A minibinder for the ATP synthase epsilon chain

An exposed leucine sits on a loop of our target, the ATP synthase epsilon chain from Chloroflexota. Beside it lie short strands carrying a mix of hydrophobic and charged side chains, and across this surface rests a helical minibinder of 64 residues.

Here is the target: MMKLLDVEIVTAEKTIFSGKASLIQIPGIEGELGILPSHAPIITELNSGEVLIKNKEEVLSLVLSGGFVEVLNDRVTILADAAERTNEIDIEKAKEAIQKAEEIVDSQGSDIDIQKALFVIRASKAKLRVANRRRSSRSINN

And here is the starting binder: SKREKLIELFEKAAKDKDKIQDLLDFLEEVGMEDYKDDVDFILRQGSPRAYPTVLDTLERILDQ

The two are predicted to dock like this:
Amino acid sequence: MMKLLDVEIVTAEKTIFSGKASLIQIPGIEGELGILPSHAPIITELNSGEVLIKNKEEVLSLVLSGGFVEVLNDRVTILADAAERTNEIDIEKAKEAIQKAEEIVDSQGSDIDIQKALFVIRASKAKLRVANRRRSSRSINN
Amino acid sequence: SKREKLIELFEKAAKDKDKIQDLLDFLEEVGMEDYKDDVDFILRQGSPRAYPTVLDTLERILDQ
């Protein structure tokens, strides 16, 4: 009998994914994690990066902007600081967010403002990295 | 031992994609055929940084 993971990915605002998976790859703070059913219990912090969710032949790609994961009894719960499906990335908006956040860092604002700006830079750069990979794959027609 | 063989086959498959089938054949031999497709996927499409956690889980299953 094939075991599956129960996967839930949420932000403070909404549920990004809820469903079954046979494999999930996530960007752990200490390295990528490949989670199969029967994985040992773990709670760890996540970097910004791509999440792959596989069920049979279907593979879904998301971009996370940090967060935490808990794996326990084949249940994978991700609380993401921000998350986006890969096909929803707006490259120009991400570039603008980086520029605005860099201005905040350069203006020597409060520690809280600087930490928020650094988070935006990290999250937006992850989006650009993933989007550029997708554009390169899709530009081979000519 | 079976554990030592699993580790050897996984490490060879990680370095040489032509060796992936040897690992998948071993998984079937030891009753872990349900994991073949996902192990094949992670070795071909996944991040090498994810390999240690995948191997650790396969070792846990093998010891059961």
């Amino acid at each position: 009998m094939m075991k599956l993971l129960d996967v839930e990915i949420v932000t403070a605002e909404k549920t990004i994914f809820s469903g079954k998976a046979s494999l999930i790859q996530i960007p752990g703070i200490e390295g990528e994690l490949g989670i199969l059913p029967s994985h040992a219990p773990i709670i760890t912090e996540l970097n910004s990066g791509e999440v792959l969710i596989k069920n049979k032949e279907e593979v879904l790609s998301l971009v996370l902007s940090g967060g935490f994961v808990e794996v326990l009894n084949d249940r994978v719960t991700i609380l993401a600081d921000a998350a986006e499906r890969t096909n929803e990335i707006d490259i120009e908006k991400a570039k603008e967010a980086i520029q605005k956040a860099e201005e905040i860092v350069d203006s020597q604002g409060s520690d809280i403002d600087i930490q928020k700006a650094l988070f935006v830079i990290r999250a937006s750069k992850a989006k650009l990295r993933v989007a550029n990979r997708r554009r390169s794959s899709r530009s081979i027609n000519n | 031992s079976k554990r030592e063989k699993l580790i050897e086959l996984f490490e060879k498959a990680a370095k040489d994609k032509d060796k992936i089938q040897d690992l998948l054949d071993f998984l079937e031999e030891v009753g872990m055929e349900d994991y073949k497709d996902d192990v094949d996927f992670i070795l071909r499409q996944g991040s090498p940084r994810a390999y240690p956690t995948v191997l650790d889980t396969l070792e846990r299953i093998l010891d059961q």

That leucine is the target's Leu36, and the binder meets the site with its third and fourth helices and the loop between them. Nothing here has been made or tested, so every structure and every effect on binding is a prediction. In each round we mutate the parent sequence, meaning the best binder so far, and compare the result with it.

We begin with D38N. The binder's Asp38 hydrogen-bonds to the target's Ser22, rests against Leu23 and forms a salt bridge with Lys54. The mutant scores far below the parent. Asparagine still hydrogen-bonds to Ser22 and Lys54, and also reaches Leu36, but for a side chain of this size, neutral bonds may be a poor substitute for the charge pair.

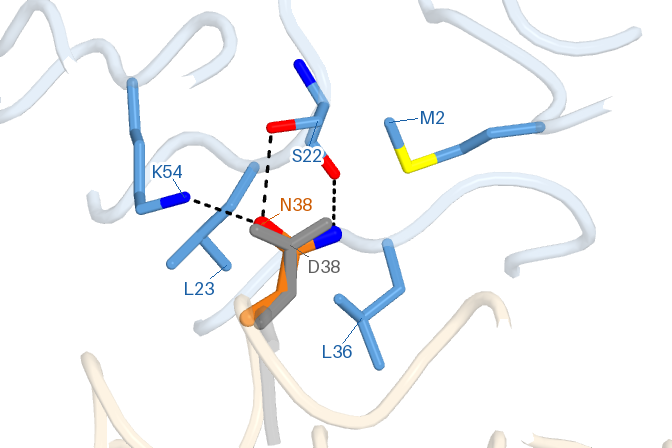
D38N near the target's Ser22, Leu23, Leu36 and Lys54, with the old side chain gray, the new one orange and target residues blue. Each close-up shows one of several predicted models, with close polar atoms joined by dashes; the text goes by what most predictions agree on, which may be fewer bonds.

Round two is S47M, in the binder's loop. Ser47 touches the target's Glu32 and hydrogen-bonds through its backbone to Gln25. This mutation is expected to reduce affinity sharply. Methionine keeps the Glu32 contact, but the backbone bond goes, and the binder's Ile42 loses Gln25 too. A long side chain probably shifts the loop.

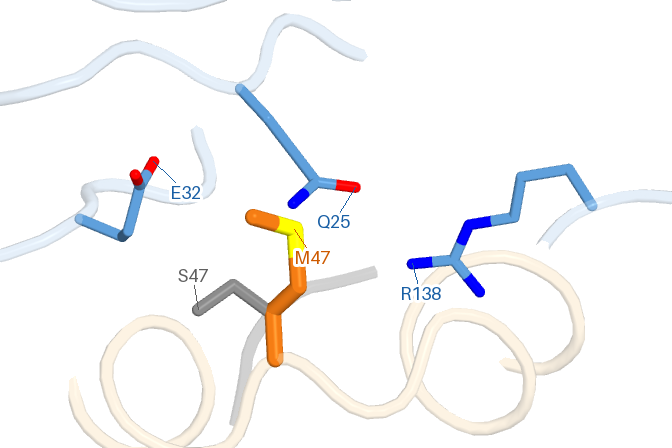
S47M with the target's Gln25, Glu32 and Arg138.

Next comes L58I, where the binder's Leu58 lies against the target's Leu36. The two versions score about level. Isoleucine only grazes Leu36, which suggests that close packing from this position matters little.

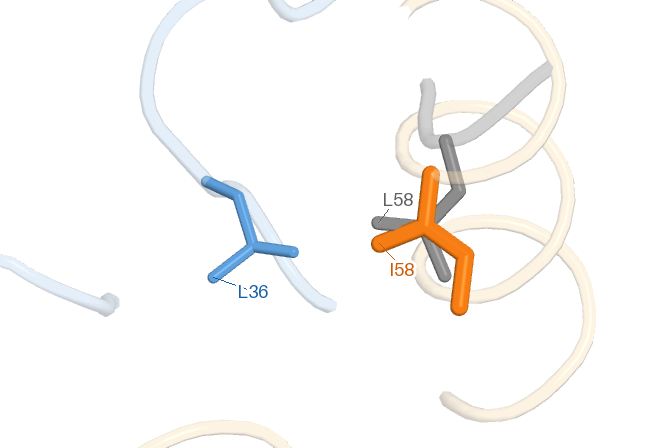
L58I beside the target's Leu36.

S47K returns to the binder serine that meets the target's Gln25 and Glu32. It scores below the parent. Lysine gains a salt bridge with Glu32, yet the backbone bond disappears, and the binder's Ile42 and Ala50 both leave Gln25. As with methionine, length seems to cost the fit around that glutamine.

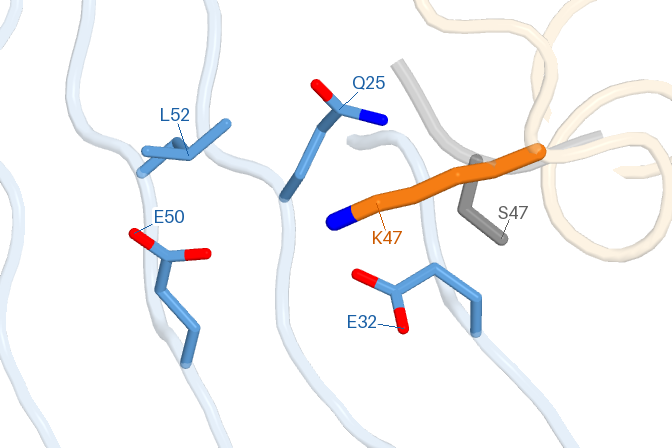
S47K with the target's Gln25, Glu32, Glu50 and Leu52.

Now take I42V, which trims one carbon from a binder side chain touching the target's Leu23 and Gln25. We get a large expected reduction in affinity. Valine holds Leu23 but falls short of Gln25, so that carbon apparently does real work.

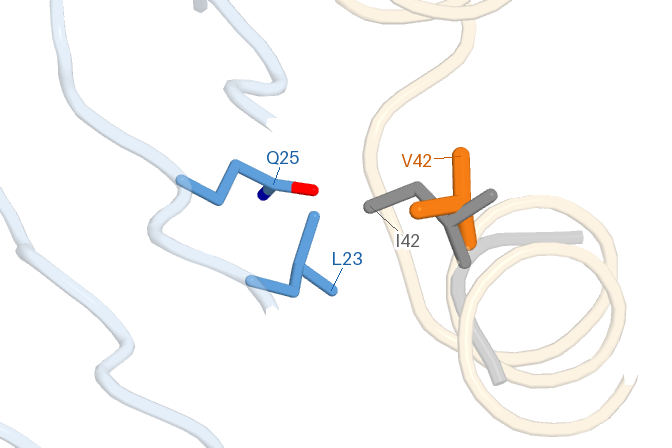
I42V with the target's Leu23 and Gln25.

Round six, D38T, replaces the binder aspartate that pairs with the target's Ser22 and Lys54. The result lands far below the parent. Threonine bonds to Ser22 and touches Leu36, but the salt bridge is gone, as are the links from binder Ile42 to target Gln25 and from binder Arg60 to target Ser38. Branching near the backbone may unsettle the helix against the target.

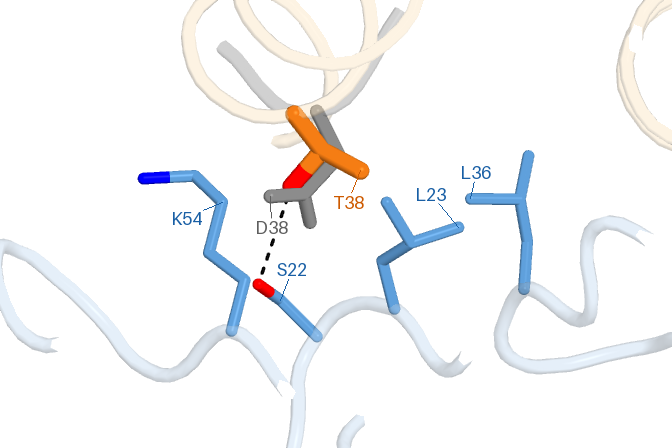
D38T among the target's Ser22, Leu23, Leu36 and Lys54.

D38S+Q45E changes that same aspartate, with its bonds to Ser22 and Lys54, along with the binder's Gln45, which has no steady contact. The pair is expected to enhance affinity and becomes the new parent sequence. The serine bonds to both the side chain and the backbone of the target's Ser22, while Glu45 just brushes Leu52. The binder's Tyr35 also gains packing and a backbone-directed hydrogen bond at the target's Pro37. So the salt bridge is dispensable here, perhaps because a small residue lets the helix settle, although we cannot divide the credit between the two mutations.

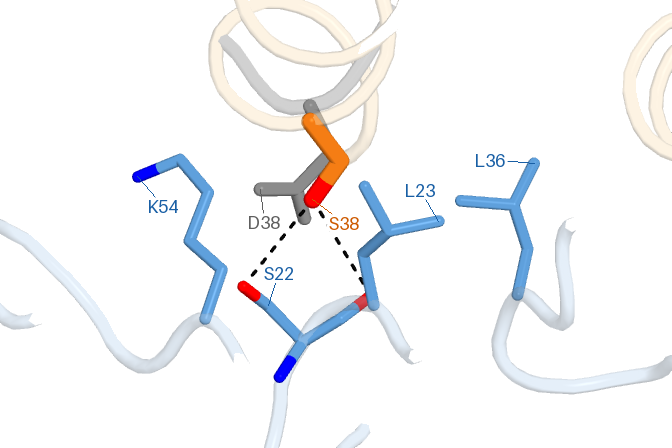
D38S with the target's Ser22, Leu23, Leu36 and Lys54.

In round eight we have A50L+R60Y. The binder's Ala50 sits against the target's Gln25 and Glu32, and Arg60 against Ala40. This variant scores far below the parent, and no reliable bound arrangement emerges. Leucine may overfill the alanine's space, but the tyrosine could also be responsible.

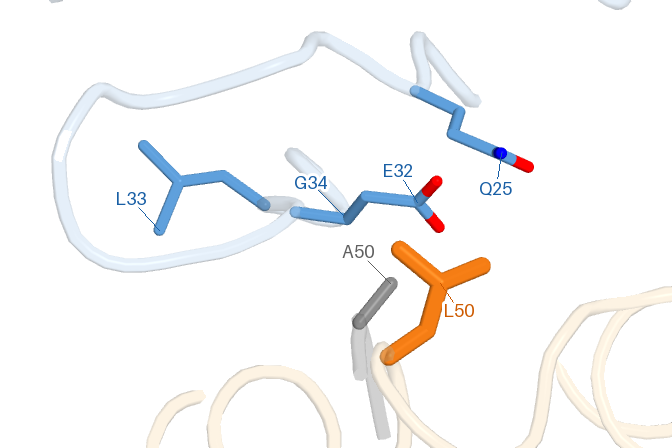
A50L with the target's Gln25, Glu32, Leu33 and Gly34.

D37W alters a binder aspartate that makes only glancing contact with the target's Lys54. Affinity is expected to fall steeply. Tryptophan finds the target's Glu57, a contact that hardly explains the drop. Possibly an acid simply suits this lysine-bearing edge better than a big ring.

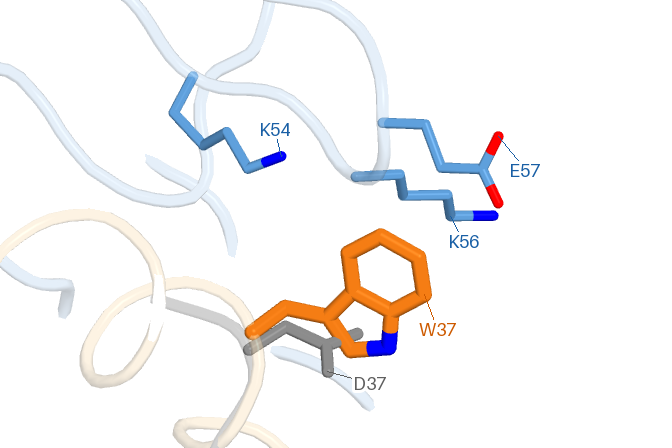
D37W near the target's Lys54, Lys56 and Glu57.

With S38V, we replace the binder serine that bonds to the target's Ser22 and touches Leu23. It comes in far below the parent. Valine contacts Ser22, Leu23, Leu36 and Lys54, and new polar links appear elsewhere, but the hydrogen bonds to Ser22 vanish and the binder's Tyr35 stops packing against Pro37. Asparagine, threonine and valine all reach Leu36 from here, which may signal crowding.

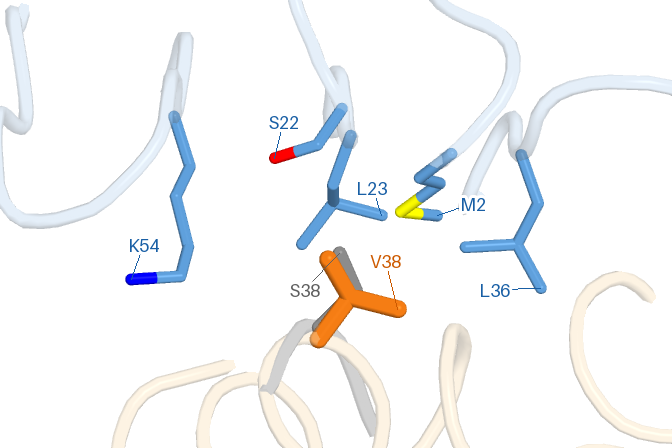
S38V among the target's Ser22, Leu23, Leu36 and Lys54.

Round eleven is T53D. The binder's Thr53 leans on the target's Leu33 and hydrogen-bonds to the backbone of Gly34. The mutant scores above the parent, and we carry it forward. Aspartate keeps both interactions and adds packing and a hydrogen bond with the target's His39, while the binder's Ser47 now hydrogen-bonds to Glu32. A carboxylate is a natural partner for a histidine ring, and that pairing is the likely gain.

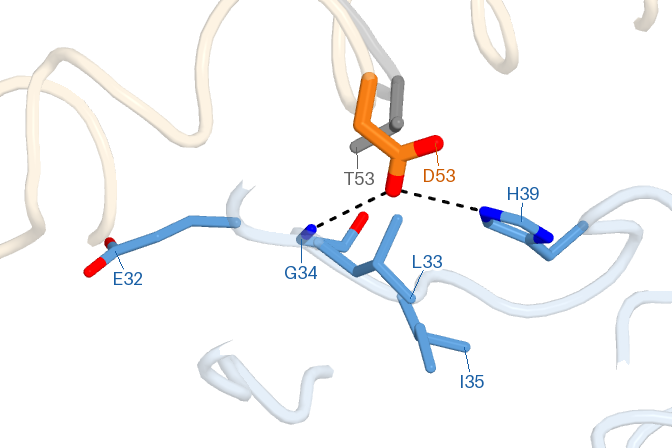
T53D with the target's Glu32, Leu33, Gly34, Ile35 and His39.

K5E+K12A takes us to the binder's first helix, where neither lysine has a steady target contact. Expected affinity is essentially unchanged. The replacements also stay clear of the target, and a salt bridge that appears between binder Arg49 and target Glu32 brings no evident benefit.

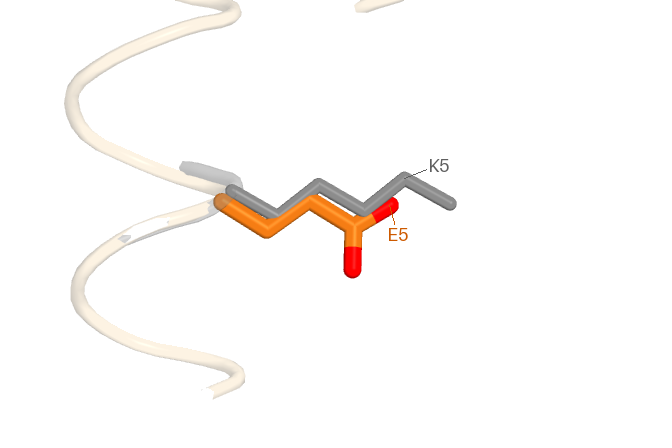
K5E, with no target residue close enough to draw.

Then comes D34A+Y35K. The binder's Asp34 touches the target's Met2, while Tyr35 covers Leu36 and Pro37 and bonds to the proline's backbone. Together they are expected to reduce affinity greatly, and the binder has no dependable predicted placement. Losing the ring from a hydrophobic patch is a plausible cause, though neither mutation is tried alone.

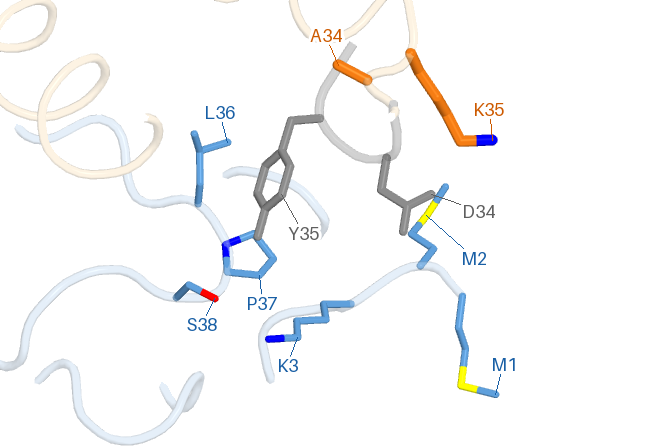
D34A+Y35K laid onto the parent's pose, near the target's Met1, Met2, Lys3, Leu36, Pro37 and Ser38.

R60M+I61T sits near the binder's end, where Arg60 meets the target's Ala40 and Ile61 meets the target's Ser38. The pair scores on a par with the parent. Methionine retains Ala40, and threonine skims the serine. The Arg49 salt bridge appears again, while Tyr35 packs less against Pro37. This end of the helix looks forgiving.

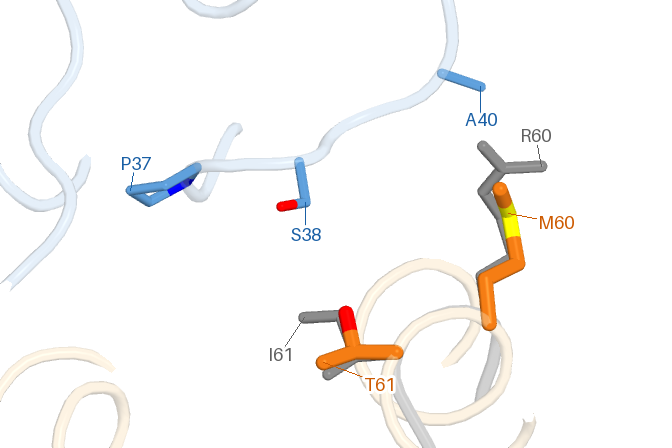
R60M+I61T with the target's Pro37, Ser38 and Ala40.

Round fifteen, R60K, changes only the binder arginine that rests on the target's Ala40. No real change in affinity is expected. Lysine hardly reaches the alanine, so that contact probably contributes little.

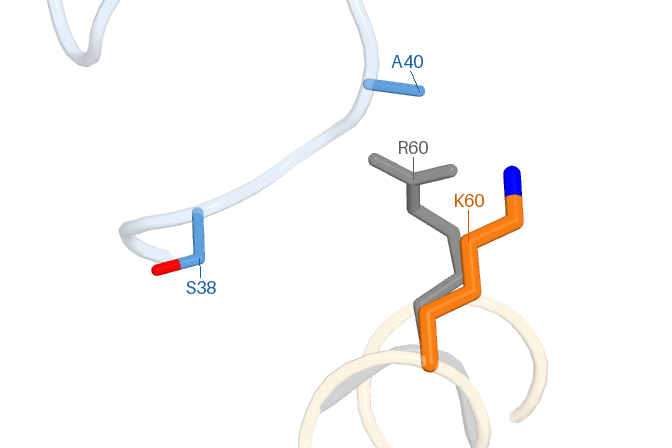
R60K beside the target's Ser38 and Ala40.

F41Y+R60K combines that swap opposite Ala40 with one at the binder's Phe41, which spans the target's Leu23, Leu52, Lys54 and Val59. It scores much the same as the parent. Tyrosine keeps Lys54 and Val59 but gives up the leucines, and Lys60 bonds to the backbone of the target's Ser38. Since R60K alone is neutral, either ring seems acceptable.

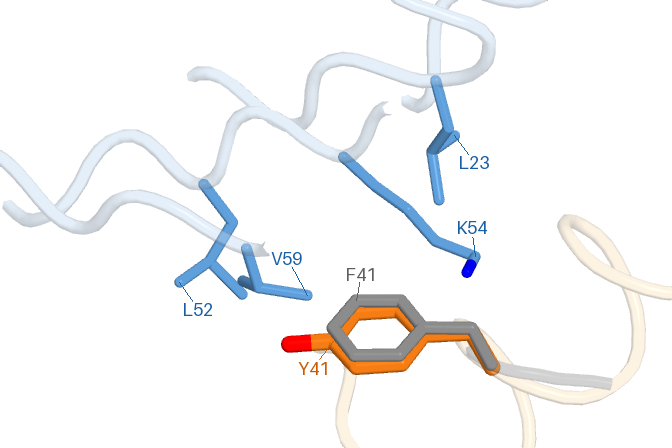
F41Y with the target's Leu23, Leu52, Lys54 and Val59.

G46N puts a side chain on a binder loop glycine that lightly touches the target's Gln25. The mutation is expected to reduce affinity. Asparagine makes no steady contact, and although the binder's Glu45 settles onto Leu52, Ser47 loses its bonds to Gln25 and Glu32, and Ile42 loses Gln25. The turn probably relies on glycine's flexibility.

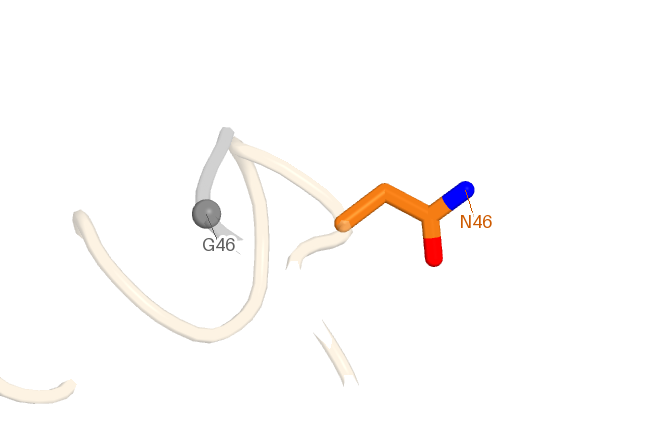
G46N, with the old binder laid onto the new pose and no target residue close enough to draw.

The best design overall is therefore the one from round eleven, carrying D38S+Q45E+T53D. It scores far above the starting binder, and its interface is predicted with confidence.

Its sequence is: SKREKLIELFEKAAKDKDKIQDLLDFLEEVGMEDYKDSVDFILREGSPRAYPDVLDTLERILDQ

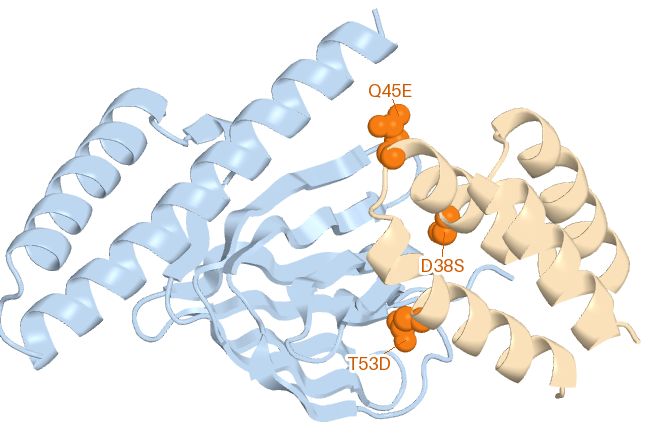
The final complex, with the target pale blue, the binder pale orange and the side chains that differ from the start as orange spheres.

So what does this target want? The predictions favor small polar residues where the fit is close: serine at binder position 38 facing the target's Ser22, so far seen only alongside Glu45, and aspartate at 53 facing the Gly34 backbone and His39. They favor keeping Gly46 and Ser47 in the loop and a full isoleucine at 42, all gathered around the target's Gln25. Either phenylalanine or tyrosine serves at 41, over Lys54 and Val59. Tyr35, lying on Leu36 and Pro37, and a small Ala50 also look worth keeping, though that evidence comes from paired mutations.

The predictions argue against long side chains at binder position 47, asparagine at 46, tryptophan at 37, and asparagine or branched residues at 38. Positions 5, 12, 58, 60 and 61 leave some freedom. Above all, they favor preserving the fit at the target's Ser22, Gln25 and the Leu36 loop over collecting extra contacts at its expense.